User: A valine sits midway along a strand near the N terminus of my target, a DUF4097 family beta strand repeat-containing protein from Paenibacillus. How does this nanobody meet it and its neighbours?

The target is: MNNDVDVSATSGNVNIQLDEETPDATWMLQSGSGRRSVAVPLQDRNESNRKTEGRTGDGEFEVKLKTSSGNISIK

The starting nanobody is: QVQLVESGGGLVQAGGSLRLSCTASGRTFIIKATAWFRQAPGKERDRVSAITVPLDITWYHDSVKGRFTISRDNAKNTVYLQMNSLKPEDTAVYYCAAGETTKIEEAEDYDYWGQGTQVTVSS

Advisor: Every structure and binding effect here is a computed prediction, not a measurement. Numbering runs sequentially along each chain, with no antibody scheme.

That valine is target Val7, touched by binder Ile57 in CDR2 and Ile104 in CDR3. Ile57 also reaches target Val5, Ile16 and Leu65, which with Val7 form a hydrophobic patch. Binder Thr58 and Tyr60 pair backbone to backbone with target Asn15 and Asn13, while binder Trp59 rests against target Ala9 and Gly12 at the turn between the strands.

User: What happens to affinity when p.Glu105Leu is introduced into the binder?

Advisor: Predicted affinity holds steady. In CDR3, Glu105 hydrogen-bonds to target Ser8. Leucine cannot make that bond but lies against Ser8 and Ala9, and binder Pro54 picks up target Asn3. The added packing may offset the lost bond. The starting design remains the running best.

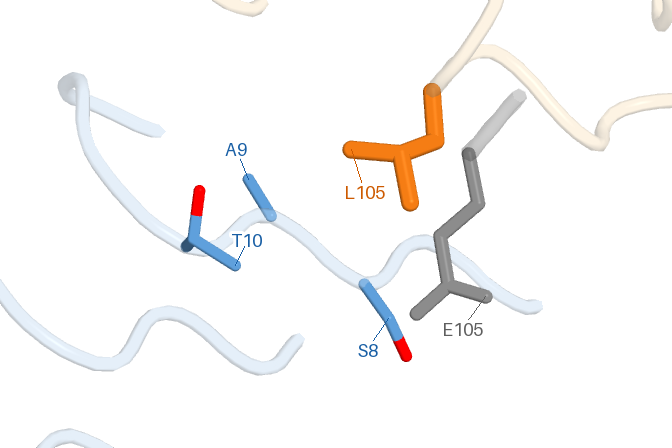
p.Glu105Leu beside target Ser8, Ala9 and Thr10, with the old side chain gray, the new one orange and target residues blue. Each close-up shows one of several predicted models, with close polar atoms joined by dashes; a bond that most other predictions lack is treated as absent in the text.

User: Is binding enhanced by p.Lys103Arg/p.Ile104Arg?

Advisor: No, it is predicted to be diminished, and the complex has no reliable pose. Binder Lys103 only grazes target Asp6, whereas Ile104 covers Val7. Putting a charge against that valine is the likelier problem, though the two CDR3 substitutions are not separated. Neither is kept.

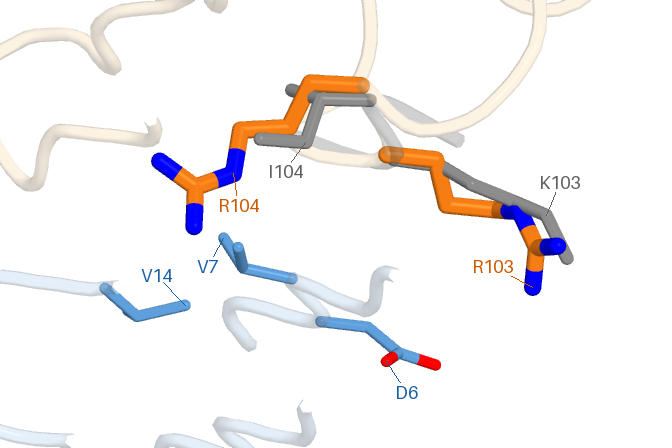
p.Lys103Arg/p.Ile104Arg near target Asp6, Val7 and Val14.

User: Categorise p.Ile57Leu: affinity-enhancing, affinity-reducing or affinity-neutral.

Advisor: Affinity-neutral in the prediction. Leucine keeps target Val7 and Ile16 but trades Val5 and Leu65 for Val14, and binder Asp62 gains a hydrogen bond to target Asn13. The patch seems to accept either aliphatic shape. Ile57 stays.

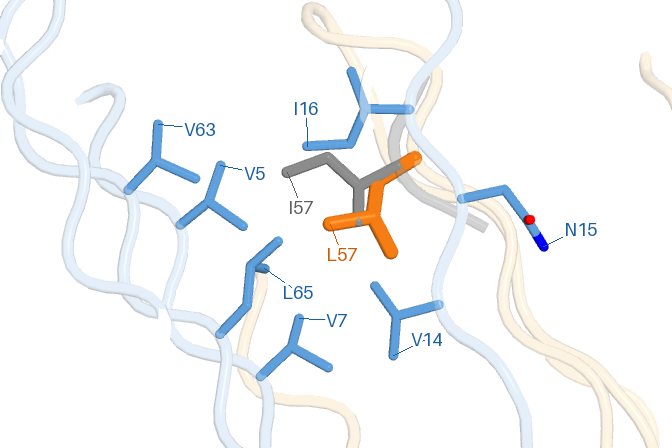
p.Ile57Leu among target Val5, Val7, Val14, Ile16 and Leu65.

User: Would you keep p.Thr52Arg/p.Glu105Asp or drop it?

Advisor: Keep it; predicted binding improves greatly, making this the running best. In CDR2, Thr52 hardly reaches target Val7, while the longer arginine lies against it. Asp105 gives up glutamate's bond to target Ser8 and engages the turn, touching Ala9 and Thr10 and hydrogen-bonding to the backbone of Thr10 and Ser11. A short carboxylate often suits the exposed amide groups of a turn.

Elsewhere, binder Thr58 and Asp62 add bonds to target Asn15 and Asn13, Pro54 replaces Ile57 on target Val5, and Thr102 loses its bond to the backbone of target Asp6. The credit belongs to the pair, since neither substitution appears alone.

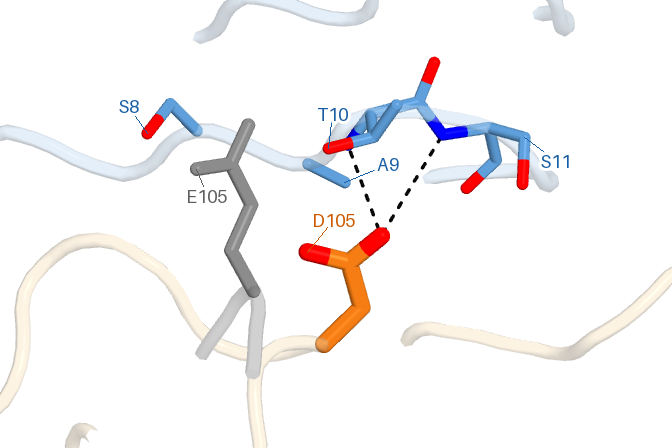
p.Glu105Asp beside target Ser8, Ala9, Thr10 and Ser11.

User: What happens to binding if we go with p.Thr58Gln?

Advisor: It improves in the model, and this candidate becomes the running best. Like threonine, Gln58 pairs with the backbone of target Asn15 and bonds to its side chain. It loses threonine's extra bond to that backbone but now lies along the asparagine, a plausible advantage of a longer polar side chain. Binder Arg47, in the framework, and Asp105 also gain hydrogen bonds to target Thr10.

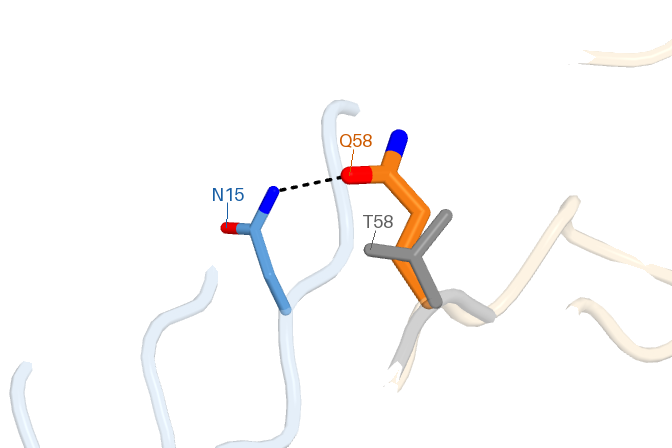
p.Thr58Gln beside target Asn15.

User: Is p.Thr102Ser/p.Ile104Asn a stronger binder?

Advisor: No, it is predicted to be much weaker, with no dependable pose, and is discarded. In the running best, binder Thr102 and Ile104 touch target Asp6 and Val7 respectively, and both pair with the backbone of Ser8. Both are beta-branched, a shape that favors extended strands. Their replacements may loosen that pairing, and asparagine also removes hydrophobic cover from Val7.

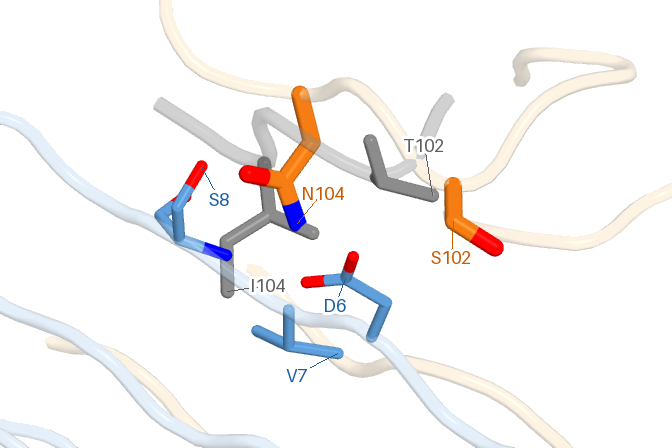
p.Thr102Ser/p.Ile104Asn near target Asp6, Val7 and Ser8.

User: How does affinity respond to p.Ile57Val?

Advisor: Predicted affinity rises, so Val57 joins the running best. Although a carbon smaller, valine still touches target Val7, Ile16 and Leu65. Around it, binder Arg52 gains a bond to the backbone of target Asp6, Pro54 reaches Asn3, and Leu55 shifts from Ile16 to Val5. The smaller side chain may let CDR2 settle more snugly.

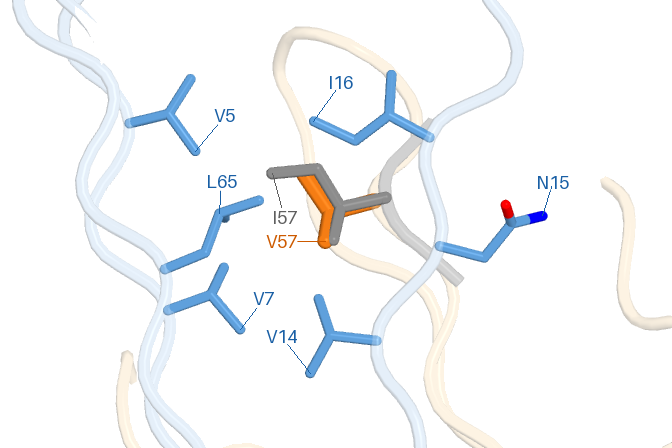
p.Ile57Val among target Val7, Ile16 and Leu65.

User: Does p.Val57Ala enhance binding?

Advisor: No, modelled binding is greatly diminished, and no credible complex emerges. Alanine's lone methyl probably cannot span target Val7, Ile16 and Leu65 as valine does, leaving a gap in the hydrophobic contact. Val57 stays.

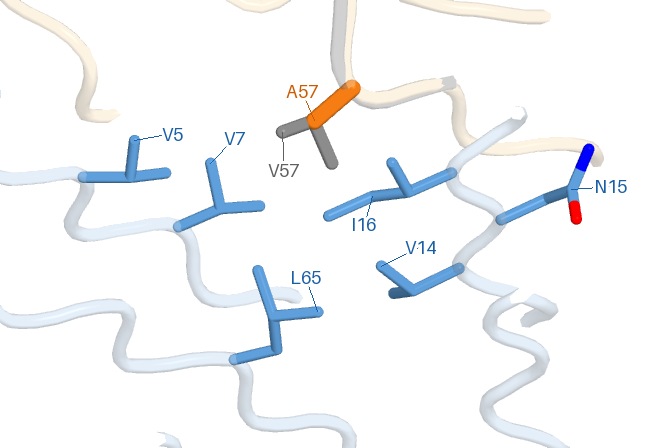
p.Val57Ala near target Val7, Ile16 and Leu65.

User: How would you categorise p.Val57Trp/p.Lys103Asn?

Advisor: Strongly affinity-reducing, by prediction, and without a trustworthy pose, so it is set aside. Binder Lys103 merely brushes target Ser8, while Val57 sits against the hydrophobic patch. An indole ring could well be too large there, although an effect of Asn103 cannot be excluded.

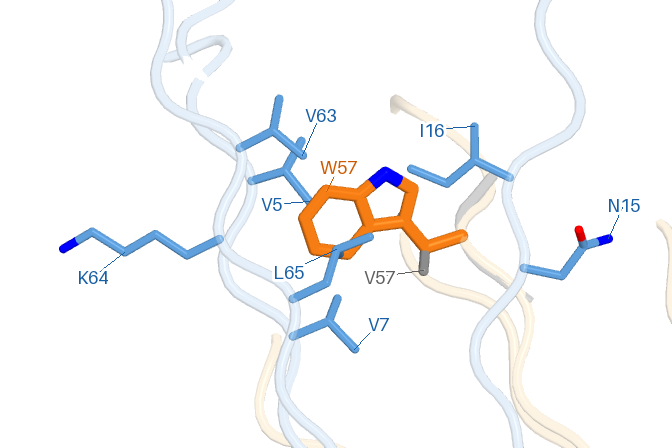
p.Val57Trp near target Val5, Val7, Ile16, Val63 and Leu65.

User: Keep or drop p.Trp59Asp/p.Glu106Asp?

Advisor: Drop it; predicted binding suffers badly, and the binder cannot be placed with confidence. Its Trp59 covers target Ala9, Ser11 and Gly12 and hydrogen-bonds to the Ser11 backbone. Aspartate offers neither that broad face nor the ring's hydrogen-bond donor. Binder Glu106 scarcely meets target Thr10, so losing tryptophan is the more likely cause.

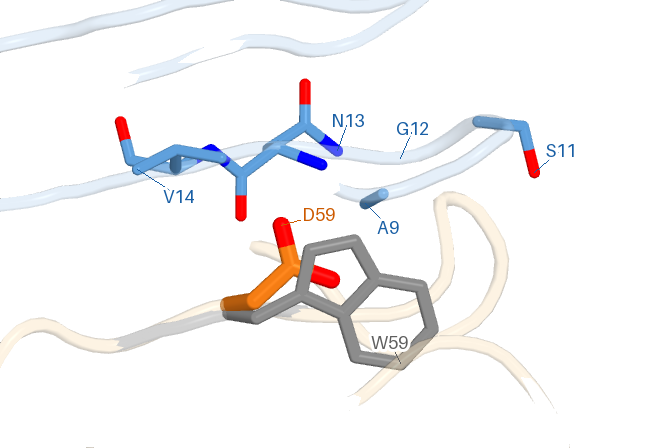
p.Trp59Asp near target Ala9, Ser11 and Gly12.

User: And if we go with p.Asp56Asn?

Advisor: Nothing much happens; predicted binding is roughly unchanged. Either side chain at this CDR2 position only skims target Asn15, so the charge appears to matter little. Binder Arg52 loses its bond to the backbone of target Asp6 at no evident cost. Asp56 stays.

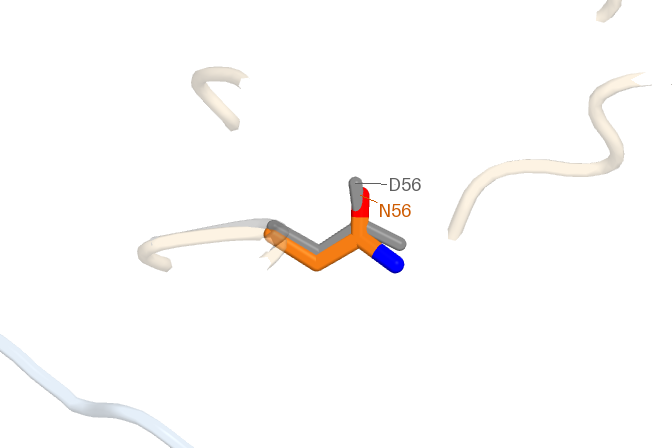
p.Asp56Asn, with no target residue close enough to be drawn.

User: Does p.Val57Pro make a stronger binder?

Advisor: No, a far weaker one in the prediction, with no convincing pose. Proline is close to valine in size, but its ring restricts the backbone and removes an amide hydrogen. That could spoil both the fit against target Val7, Ile16 and Leu65 and the neighbouring pairing of binder Gln58 with target Asn15. The running best is unchanged.

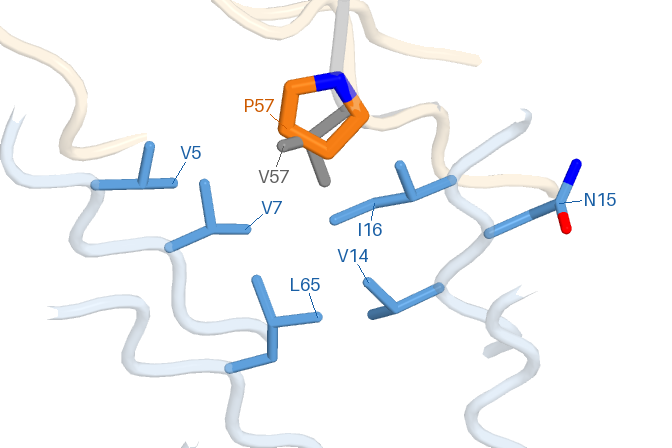
p.Val57Pro near target Val7, Asn15, Ile16 and Leu65.

User: What happens to affinity with p.Trp59Tyr?

Advisor: Predicted affinity falls steeply, and the pose becomes uncertain. Tyrosine is aromatic, but it has a smaller face and places its donor differently. It probably cannot both cover target Ala9 and Gly12 and bond to the Ser11 backbone. This single substitution suggests that aromatic character alone is not enough, and Trp59 stays.

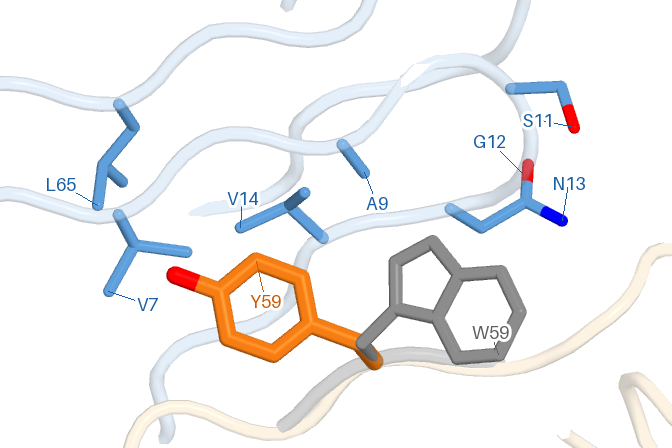
p.Trp59Tyr near target Ala9, Ser11 and Gly12.

User: Is binding enhanced by p.Arg52Tyr/p.Val57Asp?

Advisor: No, it is computed to be severely diminished, with no reliable docking. Aspartate would bury a charge against target Val7, Ile16 and Leu65, while tyrosine replaces the flexible arginine that lies on Val7 and bonds to the Asp6 backbone. Either could be responsible, and neither is carried forward.

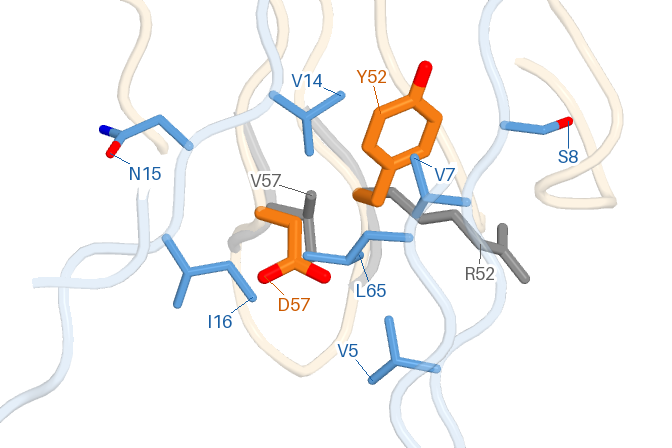
p.Arg52Tyr/p.Val57Asp near target Val5, Val7, Ile16 and Leu65.

User: Which category fits p.Leu55Ile/p.Asp105Glu?

Advisor: Affinity-reducing in the model, so the running best stands. In CDR2, Ile55 keeps target Val5 but exchanges Val63 for Ile16. Glu105 still touches target Ala9 and bonds to the Thr10 backbone, but loses the bond to that threonine's side chain. Binder Arg47 also loses its bonds to target Thr10 and Ser11, and Trp59 leaves Ala9. The losses cluster at the turn, hinting that glutamate is too long there, though Ile55 may contribute.

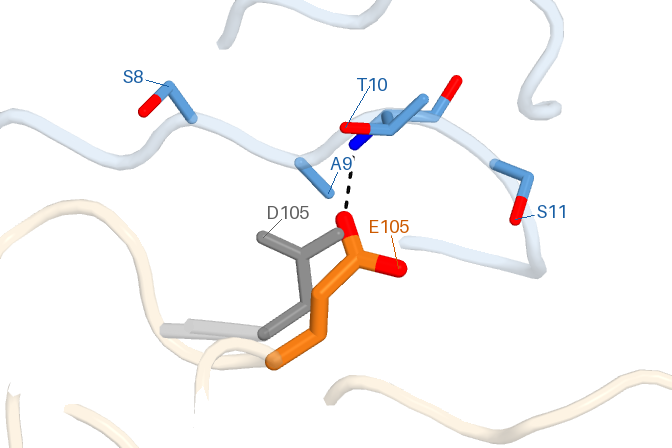
p.Asp105Glu beside target Ser8, Ala9, Thr10 and Ser11.

User: Would you keep p.Pro54Thr?

Advisor: Drop it; predicted binding suffers heavily, and no pose is well supported. Binder Pro54 rests on target Asn3 and Val5. Threonine is more polar and frees the backbone, so it may lose both that contact and the CDR2 shape that presents Leu55 and Val57.

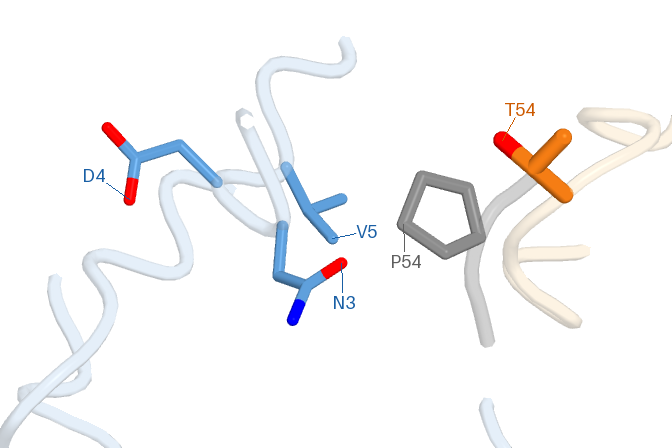
p.Pro54Thr near target Asn3, Asp4 and Val5.

User: What does p.Lys103Pro/p.Asp105Arg do to binding?

Advisor: Modelled binding gets much weaker, with no settled pose, so both are left out. Arginine replaces the short carboxylate bonded to target Thr10 with a long cation, near where binder Arg47 also binds. Lys103 makes little contact, but proline there could distort the stretch of CDR3 that pairs with target Ser8. The two effects cannot be separated.

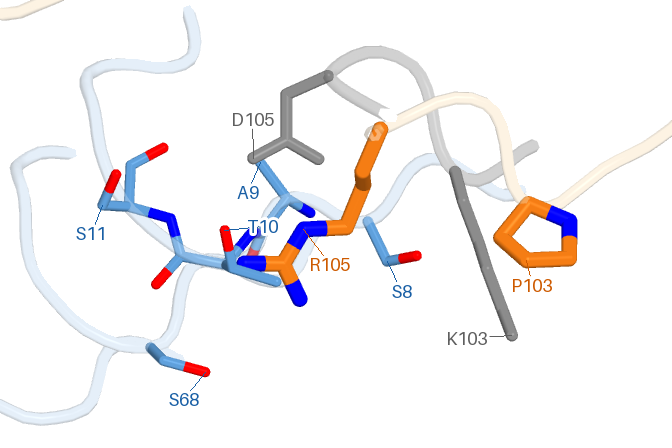
p.Lys103Pro/p.Asp105Arg near target Ser8, Ala9, Thr10 and Ser11.

User: Is p.Thr102Arg a stronger binder?

Advisor: No, it is expected to be far weaker, and its placement is unreliable. Binder Thr102 lies against target Asp6, so a salt bridge might seem attractive. The existing contacts do not settle why arginine fares poorly, but a compact, branched residue may better support the backbone pairing with target Ser8. Thr102 stays.

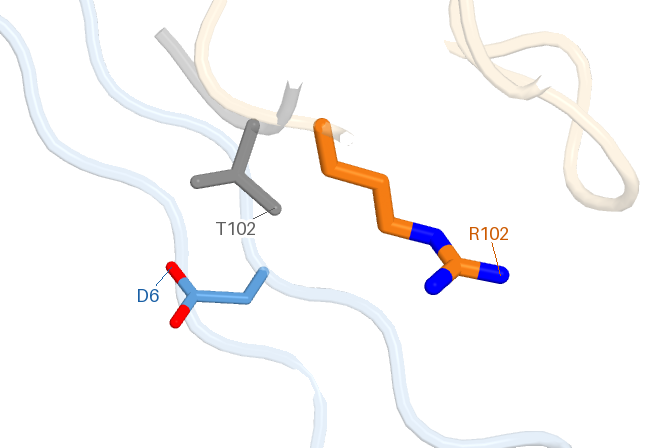
p.Thr102Arg near target Asp6.

User: What happens to affinity when p.Val57Tyr/p.Thr102Asn is introduced?

Advisor: Predicted affinity falls sharply, and no believable complex forms. Tyrosine probably crowds the space valine fills against target Val7, Ile16 and Leu65, while asparagine removes the branched residue beside target Asp6 and Ser8. Either could account for the loss, and the candidate is dropped.

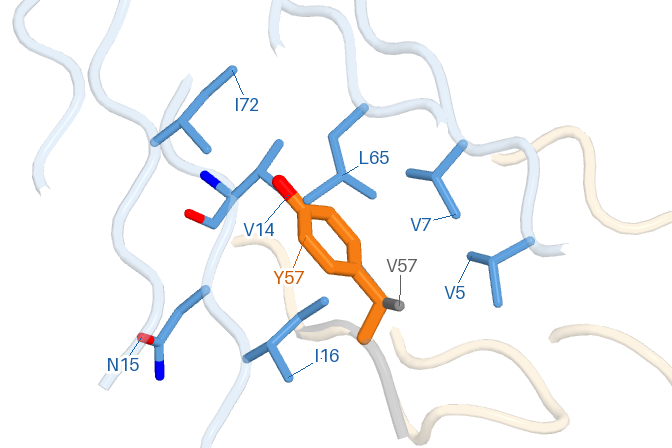
p.Val57Tyr near target Val5, Val7, Ile16 and Leu65.

User: Which design comes out best overall, and what does this target want?

Advisor: The best carries p.Thr52Arg/p.Ile57Val/p.Thr58Gln/p.Glu105Asp. It has a confidently modelled interface and is predicted to bind far better than the start.

Its sequence is: QVQLVESGGGLVQAGGSLRLSCTASGRTFIIKATAWFRQAPGKERDRVSAIRVPLDVQWYHDSVKGRFTISRDNAKNTVYLQMNSLKPEDTAVYYCAAGETTKIDEAEDYDYWGQGTQVTVSS

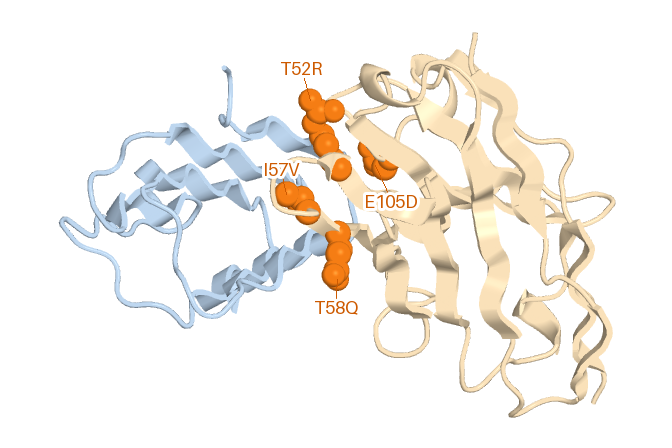
The whole final complex, with the target pale blue, the binder pale orange and side chains that differ from the start as orange spheres.

The predictions favor a binder that pairs with the backbone of both target strands and covers the hydrophobic patch. Against target Val7, Ile16 and Leu65, binder position 57 needs a medium aliphatic side chain, with valine best of those tried. Binder Pro54 and Leu55 cover target Val5, while Arg52 and Ile104 flank Val7.

On one strand, binder Gln58 and Tyr60 pair with target Asn15 and Asn13, supported by Asp62 and Lys65 at Asn13. On the other, beta-branched Thr102 and Ile104 pair with target Ser8. At the turn, the predictions favor tryptophan's broad ring at binder position 59 and a short carboxylate at 105, with Arg47 bonding to target Thr10 and Ser11.

They argue against alanine or proline at binder position 57, threonine at 54, tyrosine at 59 and arginine at 102. Aromatic or charged residues at 57, polar ones at 104 and longer charged ones in place of Asp105 also look unfavorable, though that evidence comes only from paired substitutions.